The surface this nanobody covers is built around the end of a helix and the short loop that follows it, with a second helix and some strand residues alongside. It belongs to a putative transcriptional regulator from Pseudomonadota, and the sequence may be just one domain of that protein. Every structure and outcome here is computed, and none rests on a binding measurement.

Target: MSTNEQIAALSRSEIDIGFVHPPLGTDERLDVRDYPAEDLIAVLPDDRQTHGVTLADIARHGLIMFPAAQGPALHAHIMDTFTKAGLDVQIVQEATRALTMLSLVSAGLGAALLPRSTQRLMFRGVRYAPITDVSLPAWPLAVITKRRPRPTIVDSVWKLLVQT

Starting nanobody: QVQLQESGGGLEQPGGSLRLSCATSGVDFSLVSIGWYRQAPGKQRELVATFNSGGITYYADFVEGRFTISRDNAKNTVYLQMNGLRPEDTAVYYCHAKIRLRGSDELHDYWGQGTQVTVSS

The two are predicted to dock like this:
């Protein structure tokens, strides 16, 4: 579910809390809290068994990437990292959602860079590997909910999420 | 040399069906993925469906359950069964394979020449 889809679902009370990737536009109807950024991990087709991977390994597969409009700064930093390493990485497919990216990787179309916590999904047909030869920028996150008075249970969950 | 040959395109009415075929041939290789893209006039080529060597499939959202990708290993052929055709499915359909040649760590992308699918409006 994209950022805009989550905002629309919040306004229709179809969801109570969303997790999105900043930057966000200003929306006075939402409470927004920046969540700690997390390291990126490589996600590759489960067609070779290796521990860590290099940027060259990722470039060899081709990159499945979010559209630049969704996160211009992160997008540029990732692409610049390949360029500084002297690698000509091709974006072989664009996708806006992590589950779509995982599906494309598992189908063998390329490699992706996703938040380290994505490993918890244990998605079939992919392998997760740390990147051993460079540091990449951290993946920013934010948590969102409606600003208006909200059900007591939702408000309690929100307070818990934003304490840490 | 690896070659991909599409067939099965043609003219159809809305709600009709076509089956596209992609035959693979060439030097010794292992298949990483094989599938279908399409390109309508004036638009970017877009992924339709793909299938990895382990049987994992991906379908684009616009397929909406209407298309099914399958493989006949004995004939080295991948099929796209297209049901419920709509005018917006009108495009050139390309077979695409990502492969690893024997003796190489590099992955290579191969494209067919394309087959035209036309759905009358």
């Amino acid at each position: 579910m994209s950022t805009n889809e989550q905002i629309a679902a919040l306004s229709r009370s179809e969801i109570d809390i969303g997790f999105v990737h900043p930057p966000l536009g200003t929306d006075e109807r939402l409470d927004v809290r920046d969540y700690p950024a997390e390291d990126l991990i490589a996600v590759l087709p489960d067609d070779r068994q290796t521990h860590g991977v290099t940027l060259a390994d990722i470039a060899r597969h081709g990159l499945i990437m979010f559209p630049a409009a969704q996160g211009p700064a992160l997008h540029a930093h990732i692409m610049d990292t390949f360029t500084k390493a002297g690698l000509d990485v091709q974006i072989v497919q664009e996708a806006t959602r992590a589950l779509t990216m995982l599906s494309l990787v598992s189908a063998g179309l390329g490699a992706a860079l996703l938040p380290r916590s994505t490993q918890r999904l244990m998605f079939r047909g992919v392998r997760y590997a740390p990147i051993t030869d460079v540091s990449l920028p951290a993946w920013p996150l934010a948590v969102i909910t409606k600003r208006r008075p909200r059900p007591t249970i939702v408000d309690s969950v929100w307070k818990l999420l934003v304490q840490t | 040399q690896v070659q991909l040959q599409e067939s099965g395109g043609g003219l159809e009415q809305p709600g009709g069906s076509l089956r596209l075929s992609c035959a693979t041939s060439g030097v010794d290789f292992s298949l990483v993925s094989i599938g279908w893209y399409r390109q309508a006039p004036g638009k970017q080529r877009e992924l339709v469906a793909t299938f990895n060597s382990g049987g994992i499939t991906y379908y684009a959202d616009f397929v909406e359950g209407r298309f099914t990708i399958s493989r006949d290993n004995a004939k080295n052929t991948v099929y796209l069964q297209m049901n419920g055709l709509r005018p917006e499915d009108t495009a050139v359909y390309y077979c695409h394979a990502k492969i690893r040649l024997r003796g190489s760590d590099e992955l290579h992308d191969y494209w067919g020449q394309g087959t035209q699918v036309t759905v009358s409006s």

Numbering runs sequentially along each chain and follows no antibody scheme. At the outset, the binder's CDR1 rests on target Gly108, CDR2 lies along the helix from Thr100 to Ala107, and CDR3 reaches toward Asp47, Arg48, Arg60 and His61. Each candidate is made from the running best and compared with it.

## Candidate 1: positions 98 and 105

In CDR3, Lys98 goes to Glu and Asp105 to Gly, and predicted binding is far weaker. Lys98 donates a hydrogen bond to the backbone of target His61 and packs on Leu109, while Asp105 forms a salt bridge with target Arg48. Glutamate cannot donate that bond and glycine has no charge to offer. The candidate has no reliable pose, and either loss could be responsible.

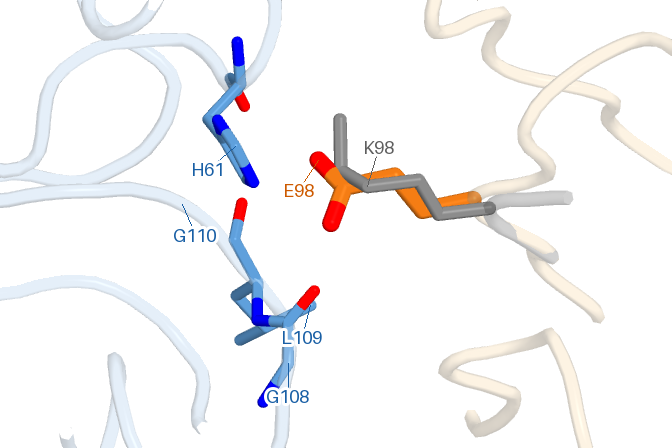
Lys98 to Glu, laid onto the earlier pose near target His61, Gly108 and Leu109, with the old side chain gray, the new one orange and target residues blue. The close-ups each come from a single predicted structure, whose polar contacts are dashed; only those that persist from model to model count as bonds in the text.

## Candidate 2: positions 33 and 105

Ser33 to Thr in CDR1, together with Asp105 to Glu, gives a much poorer predicted binder. Both are conservative: threonine adds a methyl group where serine touches target Gly108, and glutamate holds the charge facing Arg48 one carbon farther out. Yet the model cannot place the binder with confidence, and the old contacts do not say why.

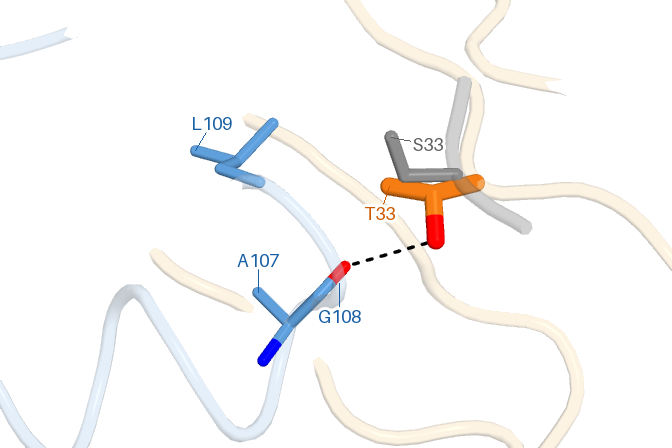
Ser33 to Thr beside target Ala107, Gly108 and Leu109.

## Candidate 3: positions 33, 51, 100 and 105

This candidate combines Ser33 to Leu, Phe51 to Met in CDR2, Arg100 to Ala in CDR3 and Asp105 to Ser. The modelled interface deteriorates sharply, and no convincing pose remains. The CDR3 changes remove the charges that pair with target Asp47 and Arg48, and leucine brings bulk up against Gly108. Phe51 only grazes target Ala107. The four effects cannot be separated.

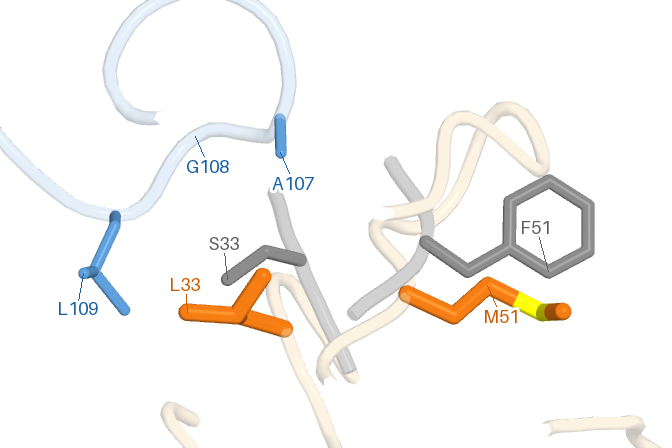
Ser33 to Leu and Phe51 to Met near target Ala107, Gly108 and Leu109.

## Candidate 4: positions 33 and 106

Changing Ser33 to Glu and CDR3's Glu106 to Tyr is expected to reduce affinity greatly. The binder adopts a different pose, in which Glu33 has no consistent partner and Tyr106 packs on target Asp46 and Arg48, whereas Glu106 only brushes Arg60. A carboxylate may be unwelcome beside the backbone around Gly108, though the tyrosine could also drive the shift.

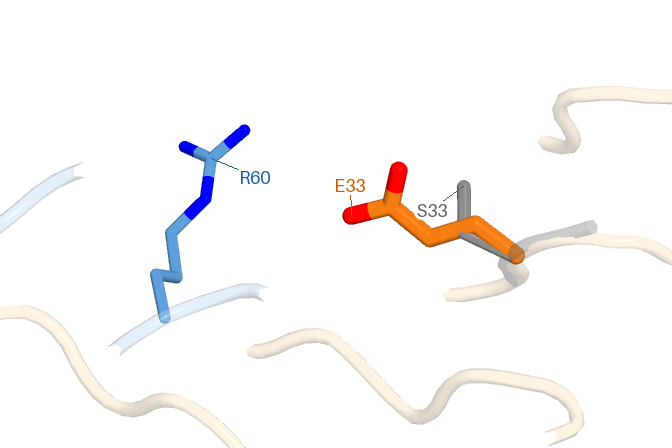
Ser33 to Glu, with the old binder laid onto the new pose and target Arg60 drawn.

## Candidate 5: positions 33, 56, 58 and 107

Here Ser33 goes to Thr, while Ile56 and Tyr58 in CDR2 and Leu107 in CDR3 all go to Phe. The modelled interface improves, and this becomes the running best.

Thr33 hydrogen-bonds to the backbone of target Ala107 and Gly108 and extends its packing to Leu109. Phe56 keeps isoleucine's contact with target Ser106 and also reaches Arg124 and Gly125, a loop that plausibly suits a flat ring. Phe58 covers Thr100, Ser103 and Leu104 as tyrosine did, and Phe107 takes over leucine's place on Arg60 and His61.

Elsewhere, binder Lys98 trades packing on target Leu109 for a hydrogen bond to its backbone, and Glu106 settles on Arg60. Binder Val32 leaves Gly108, and Arg100 loses its salt bridge to Asp47. No single change can take the credit, but threonine is evidently acceptable at 33, which casts suspicion on Glu105 in candidate 2.

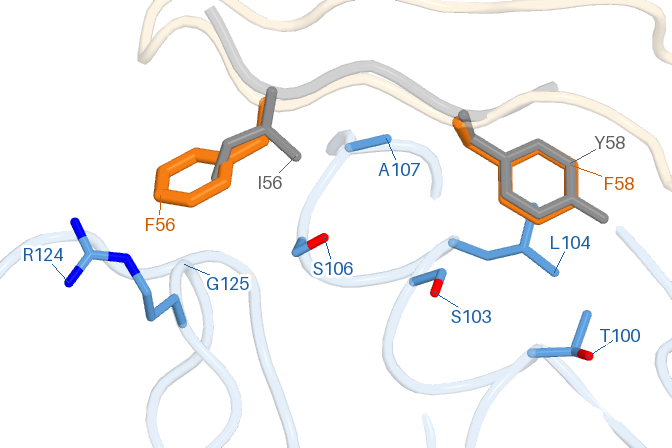
Tyr58 to Phe and Ile56 to Phe with target Thr100, Ser103, Leu104, Ser106, Arg124 and Gly125.

## Candidate 6: positions 52 and 105

With Asn52 to Gln in CDR2 and Asp105 to Tyr, the candidate is a far poorer predicted binder. Asn52 hydrogen-bonds to the backbone of target Ser106 and packs on Ala107, and a longer amide may overshoot that partner. Asp105 now lies against target Arg60, where tyrosine would give up a complementary charge. No dependable pose emerges to tell these explanations apart.

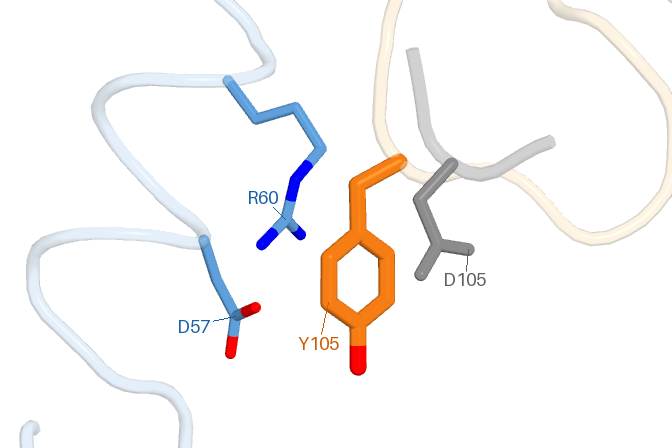
Asp105 to Tyr, laid onto the earlier pose near target Asp57 and Arg60.

## Candidate 7: positions 51 and 58

Predicted binding is much weaker after Phe51 to Tyr and Phe58 to Ser, and the binder's placement becomes uncertain. Serine is too small to cover target Thr100, Ser103 and Leu104 as the ring does, which seems the likelier problem. Position 51 hardly reaches the target, although its new hydroxyl could disturb the nanobody itself.

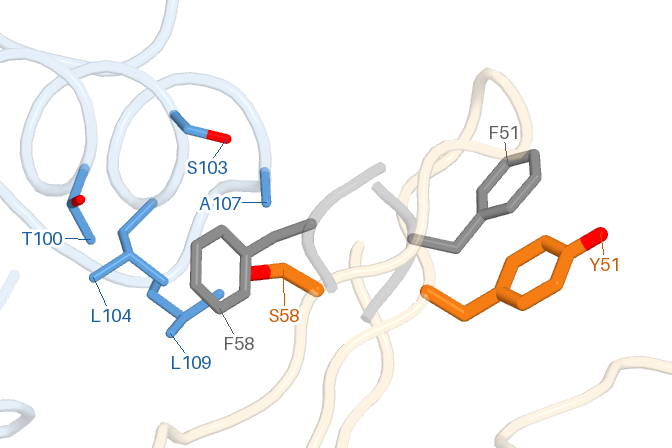
Phe58 to Ser and Phe51 to Tyr near target Thr100, Ser103, Leu104 and Ala107.

## Candidate 8: positions 32 and 109

Val32 to Gln in CDR1 and Asp109 to Asn in CDR3 are expected to enhance affinity, and both are carried forward. Neither position holds a steady contact with the target before or after, and binder Thr33 even loses its packing on target Leu109. The contacts do not explain the gain; an effect on loop shape or overall charge is possible.

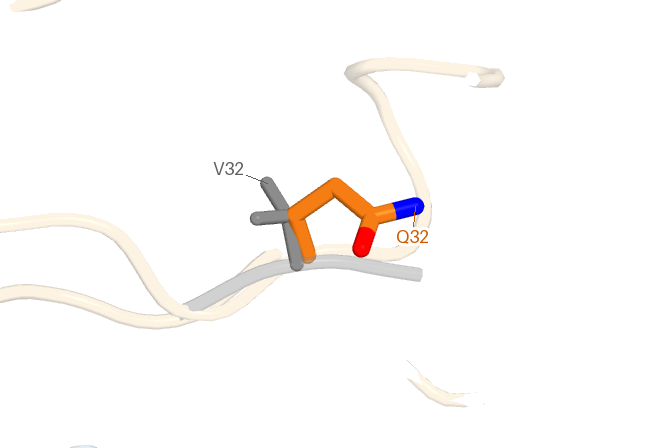
Val32 to Gln, with no target residue close enough to be drawn.

## Candidate 9: positions 51, 58, 98 and 107

The changes are Phe51 to Leu, Phe58 to Tyr, Lys98 to Pro and Phe107 to Leu, and the modelled interface deteriorates. Leu51 and Tyr58 keep their predecessors' contacts, but CDR3 rearranges. Proline cannot make lysine's hydrogen bonds to the backbone of target His61 and Leu109, and binder Leu107 moves from Arg60 and His61 to Gln90.

Binder Arg100 steps in against Arg60 and His61, but Asp105 leaves Arg60, and framework Leu47 and CDR2's Thr50 leave target Leu109. Losing the lysine anchor is a plausible cause, though it is not isolated.

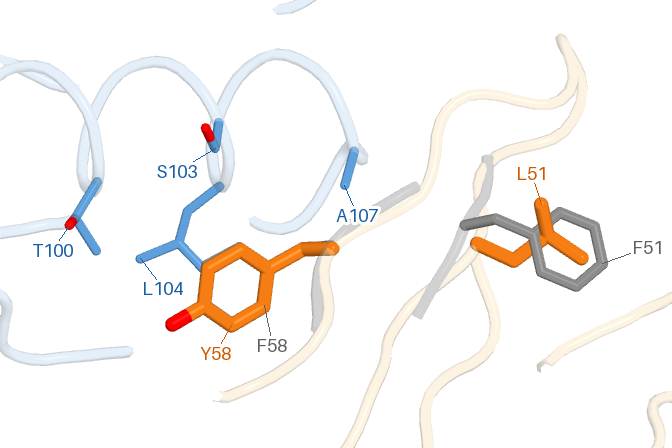
Phe58 to Tyr and Phe51 to Leu beside target Thr100, Ser103, Leu104 and Ala107.

## Candidate 10: positions 52 and 100

Asn52 to Met with Arg100 to Asn makes predicted binding far weaker, leaving no trustworthy pose. In the running best, Arg100 only skims target His61, so there is little direct contact to lose. Methionine's side chain, however, cannot replace the asparagine's hydrogen bond to Ser106, which makes position 52 the stronger suspect.

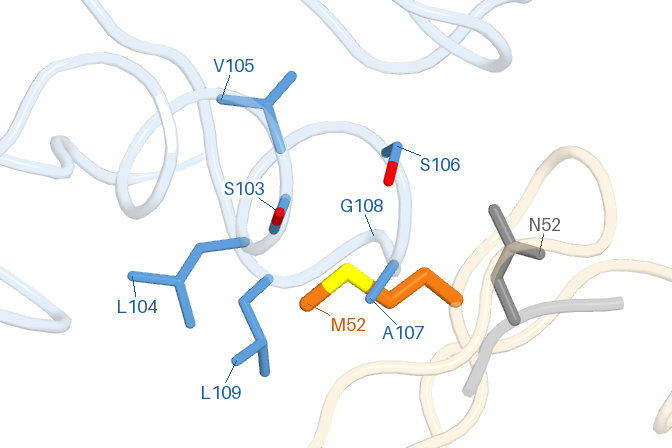
Asn52 to Met, laid onto the earlier pose beside target residues Ser103 to Leu109.

## Candidate 11: positions 33 and 96

A large drop in affinity is predicted for Thr33 to Leu with His96 to Leu in CDR3. The model again finds no settled pose. Thr33 sits against target Gly108, where leucine may be too bulky and offers no hydroxyl to the nearby backbone. His96 has no regular target contact, so any effect of replacing it is probably indirect.

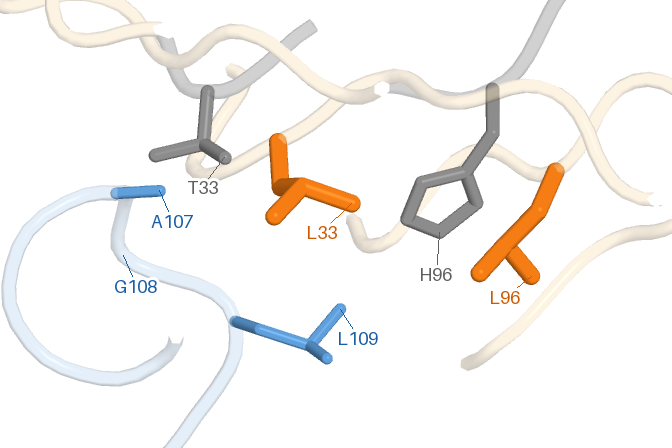
Thr33 to Leu and His96 to Leu, with target Ala107, Gly108 and Leu109.

## Candidate 12: positions 52 and 105

Pairing Asn52 to Met with Asp105 to Ile yields a much poorer predicted binder, with no well-defined pose. Hydrophobic side chains replace both the amide that bonds to target Ser106 and the carboxylate beside Arg60. The result echoes earlier changes at these positions and suggests that at least one needs its short polar side chain.

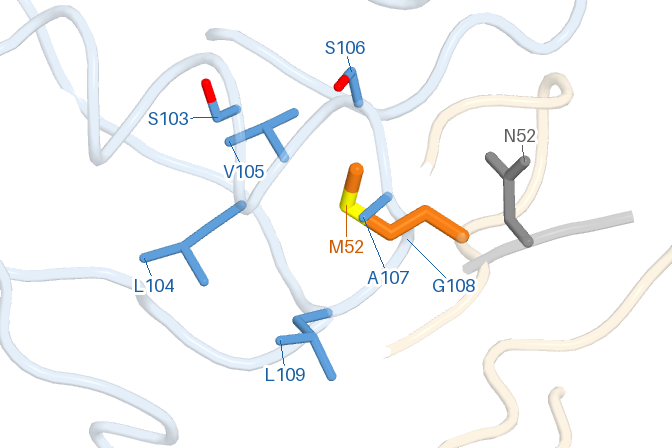
Asn52 to Met, overlaid on the earlier pose with target Ser106, Ala107 and their neighbours.

## Candidate 13: positions 28 and 51

When Asp28 in CDR1 goes to Ser and Phe51 to Met, predicted binding is stronger, giving a new running best. Neither position 28 residue engages the target, and Met51 grazes Ala107 just as phenylalanine did. The differences appear elsewhere: binder Gln32 now packs on target Pro45 and Gly108, and Thr33 regains Leu109, while Leu47 and Thr50 lose it. The pair may let CDR1 seat more closely, but the contacts cannot show which change is responsible.

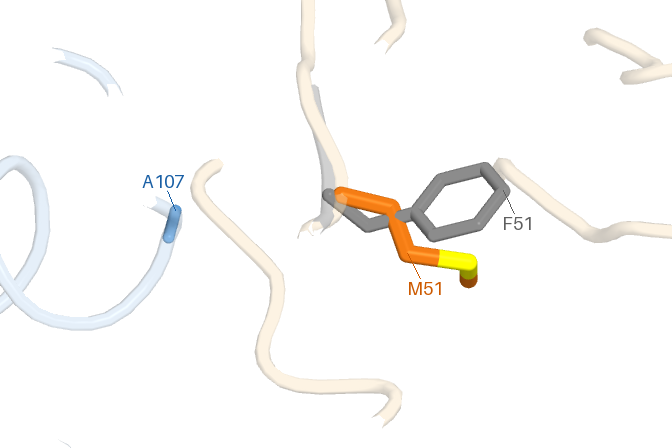
Phe51 to Met next to target Ala107.

## Candidate 14: positions 51 and 57

Met51 to Ile and Thr57 to Val, both in CDR2, are expected to reduce affinity. Each still touches target Ala107 lightly, and position 57 loses a marginal contact with Ser103. More telling, Gln32 lets go of target Pro45 and Gly108, and Thr33 of Leu109. These are the contacts gained in candidate 13, which suggests that this part of CDR2 influences how CDR1 sits.

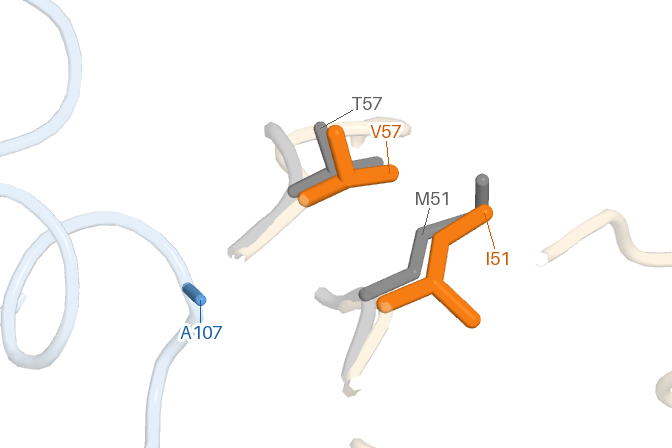
Thr57 to Val and Met51 to Ile near target Ala107.

## Candidate 15: positions 33 and 98

The modelled interface deteriorates markedly with Thr33 to Gln and Lys98 to Arg. Gln33 still packs on target Gly108 and Leu109 but lacks threonine's hydrogen bond to Ala107. Arg98 keeps the bonds to the backbone of His61 and Leu109, adds one to Gly108 and packs on Leu109. Meanwhile, binder Gln32 loses Pro45 and Glu106 loses Arg60. The longer side chains may push their neighbours off the surface, outweighing what arginine adds.

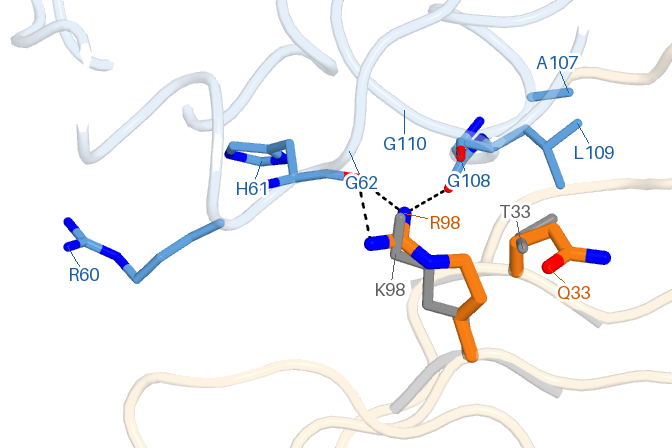
Lys98 to Arg and Thr33 to Gln with target Arg60, His61, Ala107, Gly108 and Leu109.

## Candidate 16: positions 33, 57, 58 and 98

Thr33 to Asp, Thr57 to Ala, Phe58 to His and Lys98 to Arg together give far weaker predicted binding. No pose is convincing. Aspartate puts a negative charge where threonine bonds to the backbone of target Ala107, and histidine offers a smaller, more polar ring to Thr100, Ser103 and Leu104. Arginine may also crowd the lysine's site, while Thr57 has only slight contacts to lose. Any of these could contribute.

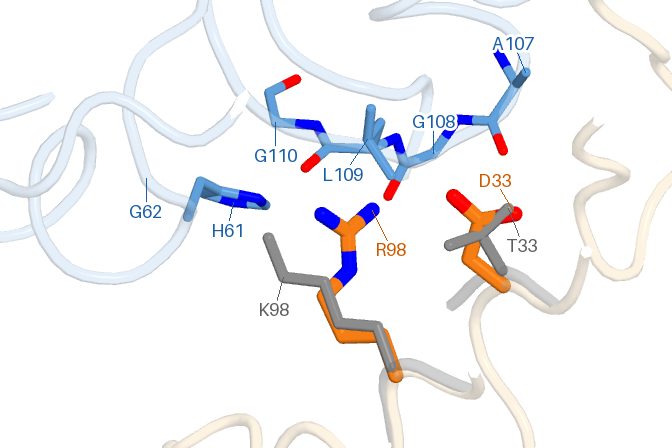
Lys98 to Arg and Thr33 to Asp, laid onto the earlier pose near target His61, Ala107, Gly108 and Leu109.

## Candidate 17: positions 56 and 107

Phe56 to Leu with Phe107 to Ser produces a far poorer predicted binder that the model cannot position reliably. One ring lies on target Arg124 and Gly125 and the other on His61. Leucine keeps some hydrophobic bulk and serine almost none, so lost packing on one or both flanks is a reasonable inference.

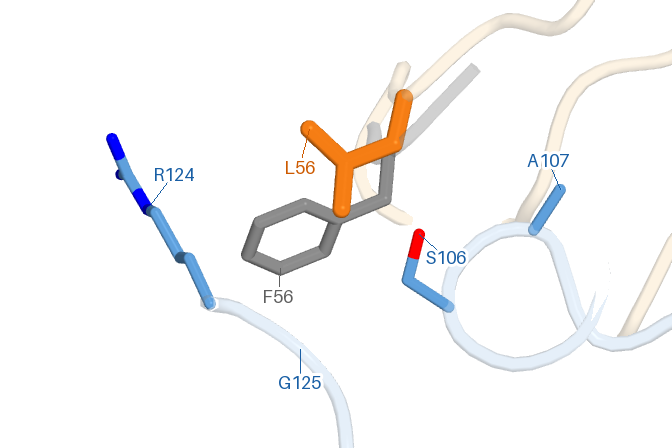
Phe56 to Leu beside target Ser106, Ala107, Arg124 and Gly125.

## What the target wants

The best design overall is candidate 13, which accumulates the changes of candidates 5, 8 and 13. It has a confidently modelled interface and is a far better predicted binder than the start.

Final nanobody: QVQLQESGGGLEQPGGSLRLSCATSGVSFSLQTIGWYRQAPGKQRELVATMNSGGFTFYADFVEGRFTISRDNAKNTVYLQMNGLRPEDTAVYYCHAKIRLRGSDEFHNYWGQGTQVTVSS

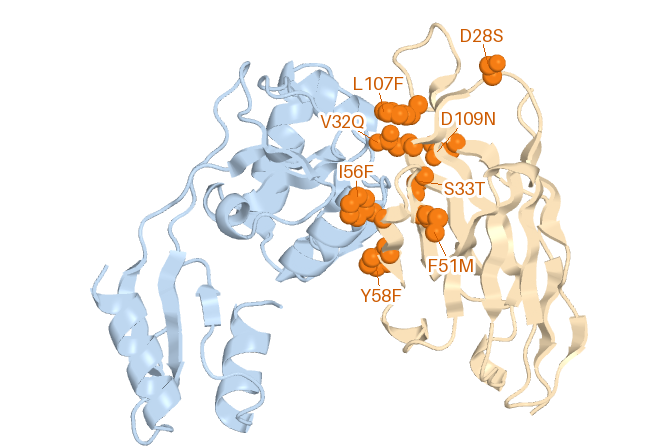
The final complex, with the target pale blue, the binder pale orange and side chains that differ from the start as orange spheres.

The predictions favor a binder that hydrogen-bonds to the target's exposed backbone at the helix ends and adjoining loop. That means a small hydroxyl-bearing Thr33 for target Ala107, a short amide at Asn52 for Ser106, and Lys98 reaching to His61 and Leu109. Around this centre they favor aromatic packing, with Phe58 on Thr100, Ser103 and Leu104, Phe56 on Arg124 and Gly125, and Phe107 on His61.

At the rim, the favored design keeps the acidic Asp105 and Glu106 against target Arg60 and rests Gln32 on Pro45 and Gly108. Its framework contributes too, with binder Leu47 on target Gln93 and Asp61 in a salt bridge to Arg97. Met51 and Thr57 may help indirectly.

The predictions argue against large or acidic residues at 33, small or polar replacements for the rings, and any replacement tried for Asn52, Lys98 or Asp105, even a conservative one. Because every candidate carries several changes, these preferences are inferred from recurring patterns, and none is established for a position on its own.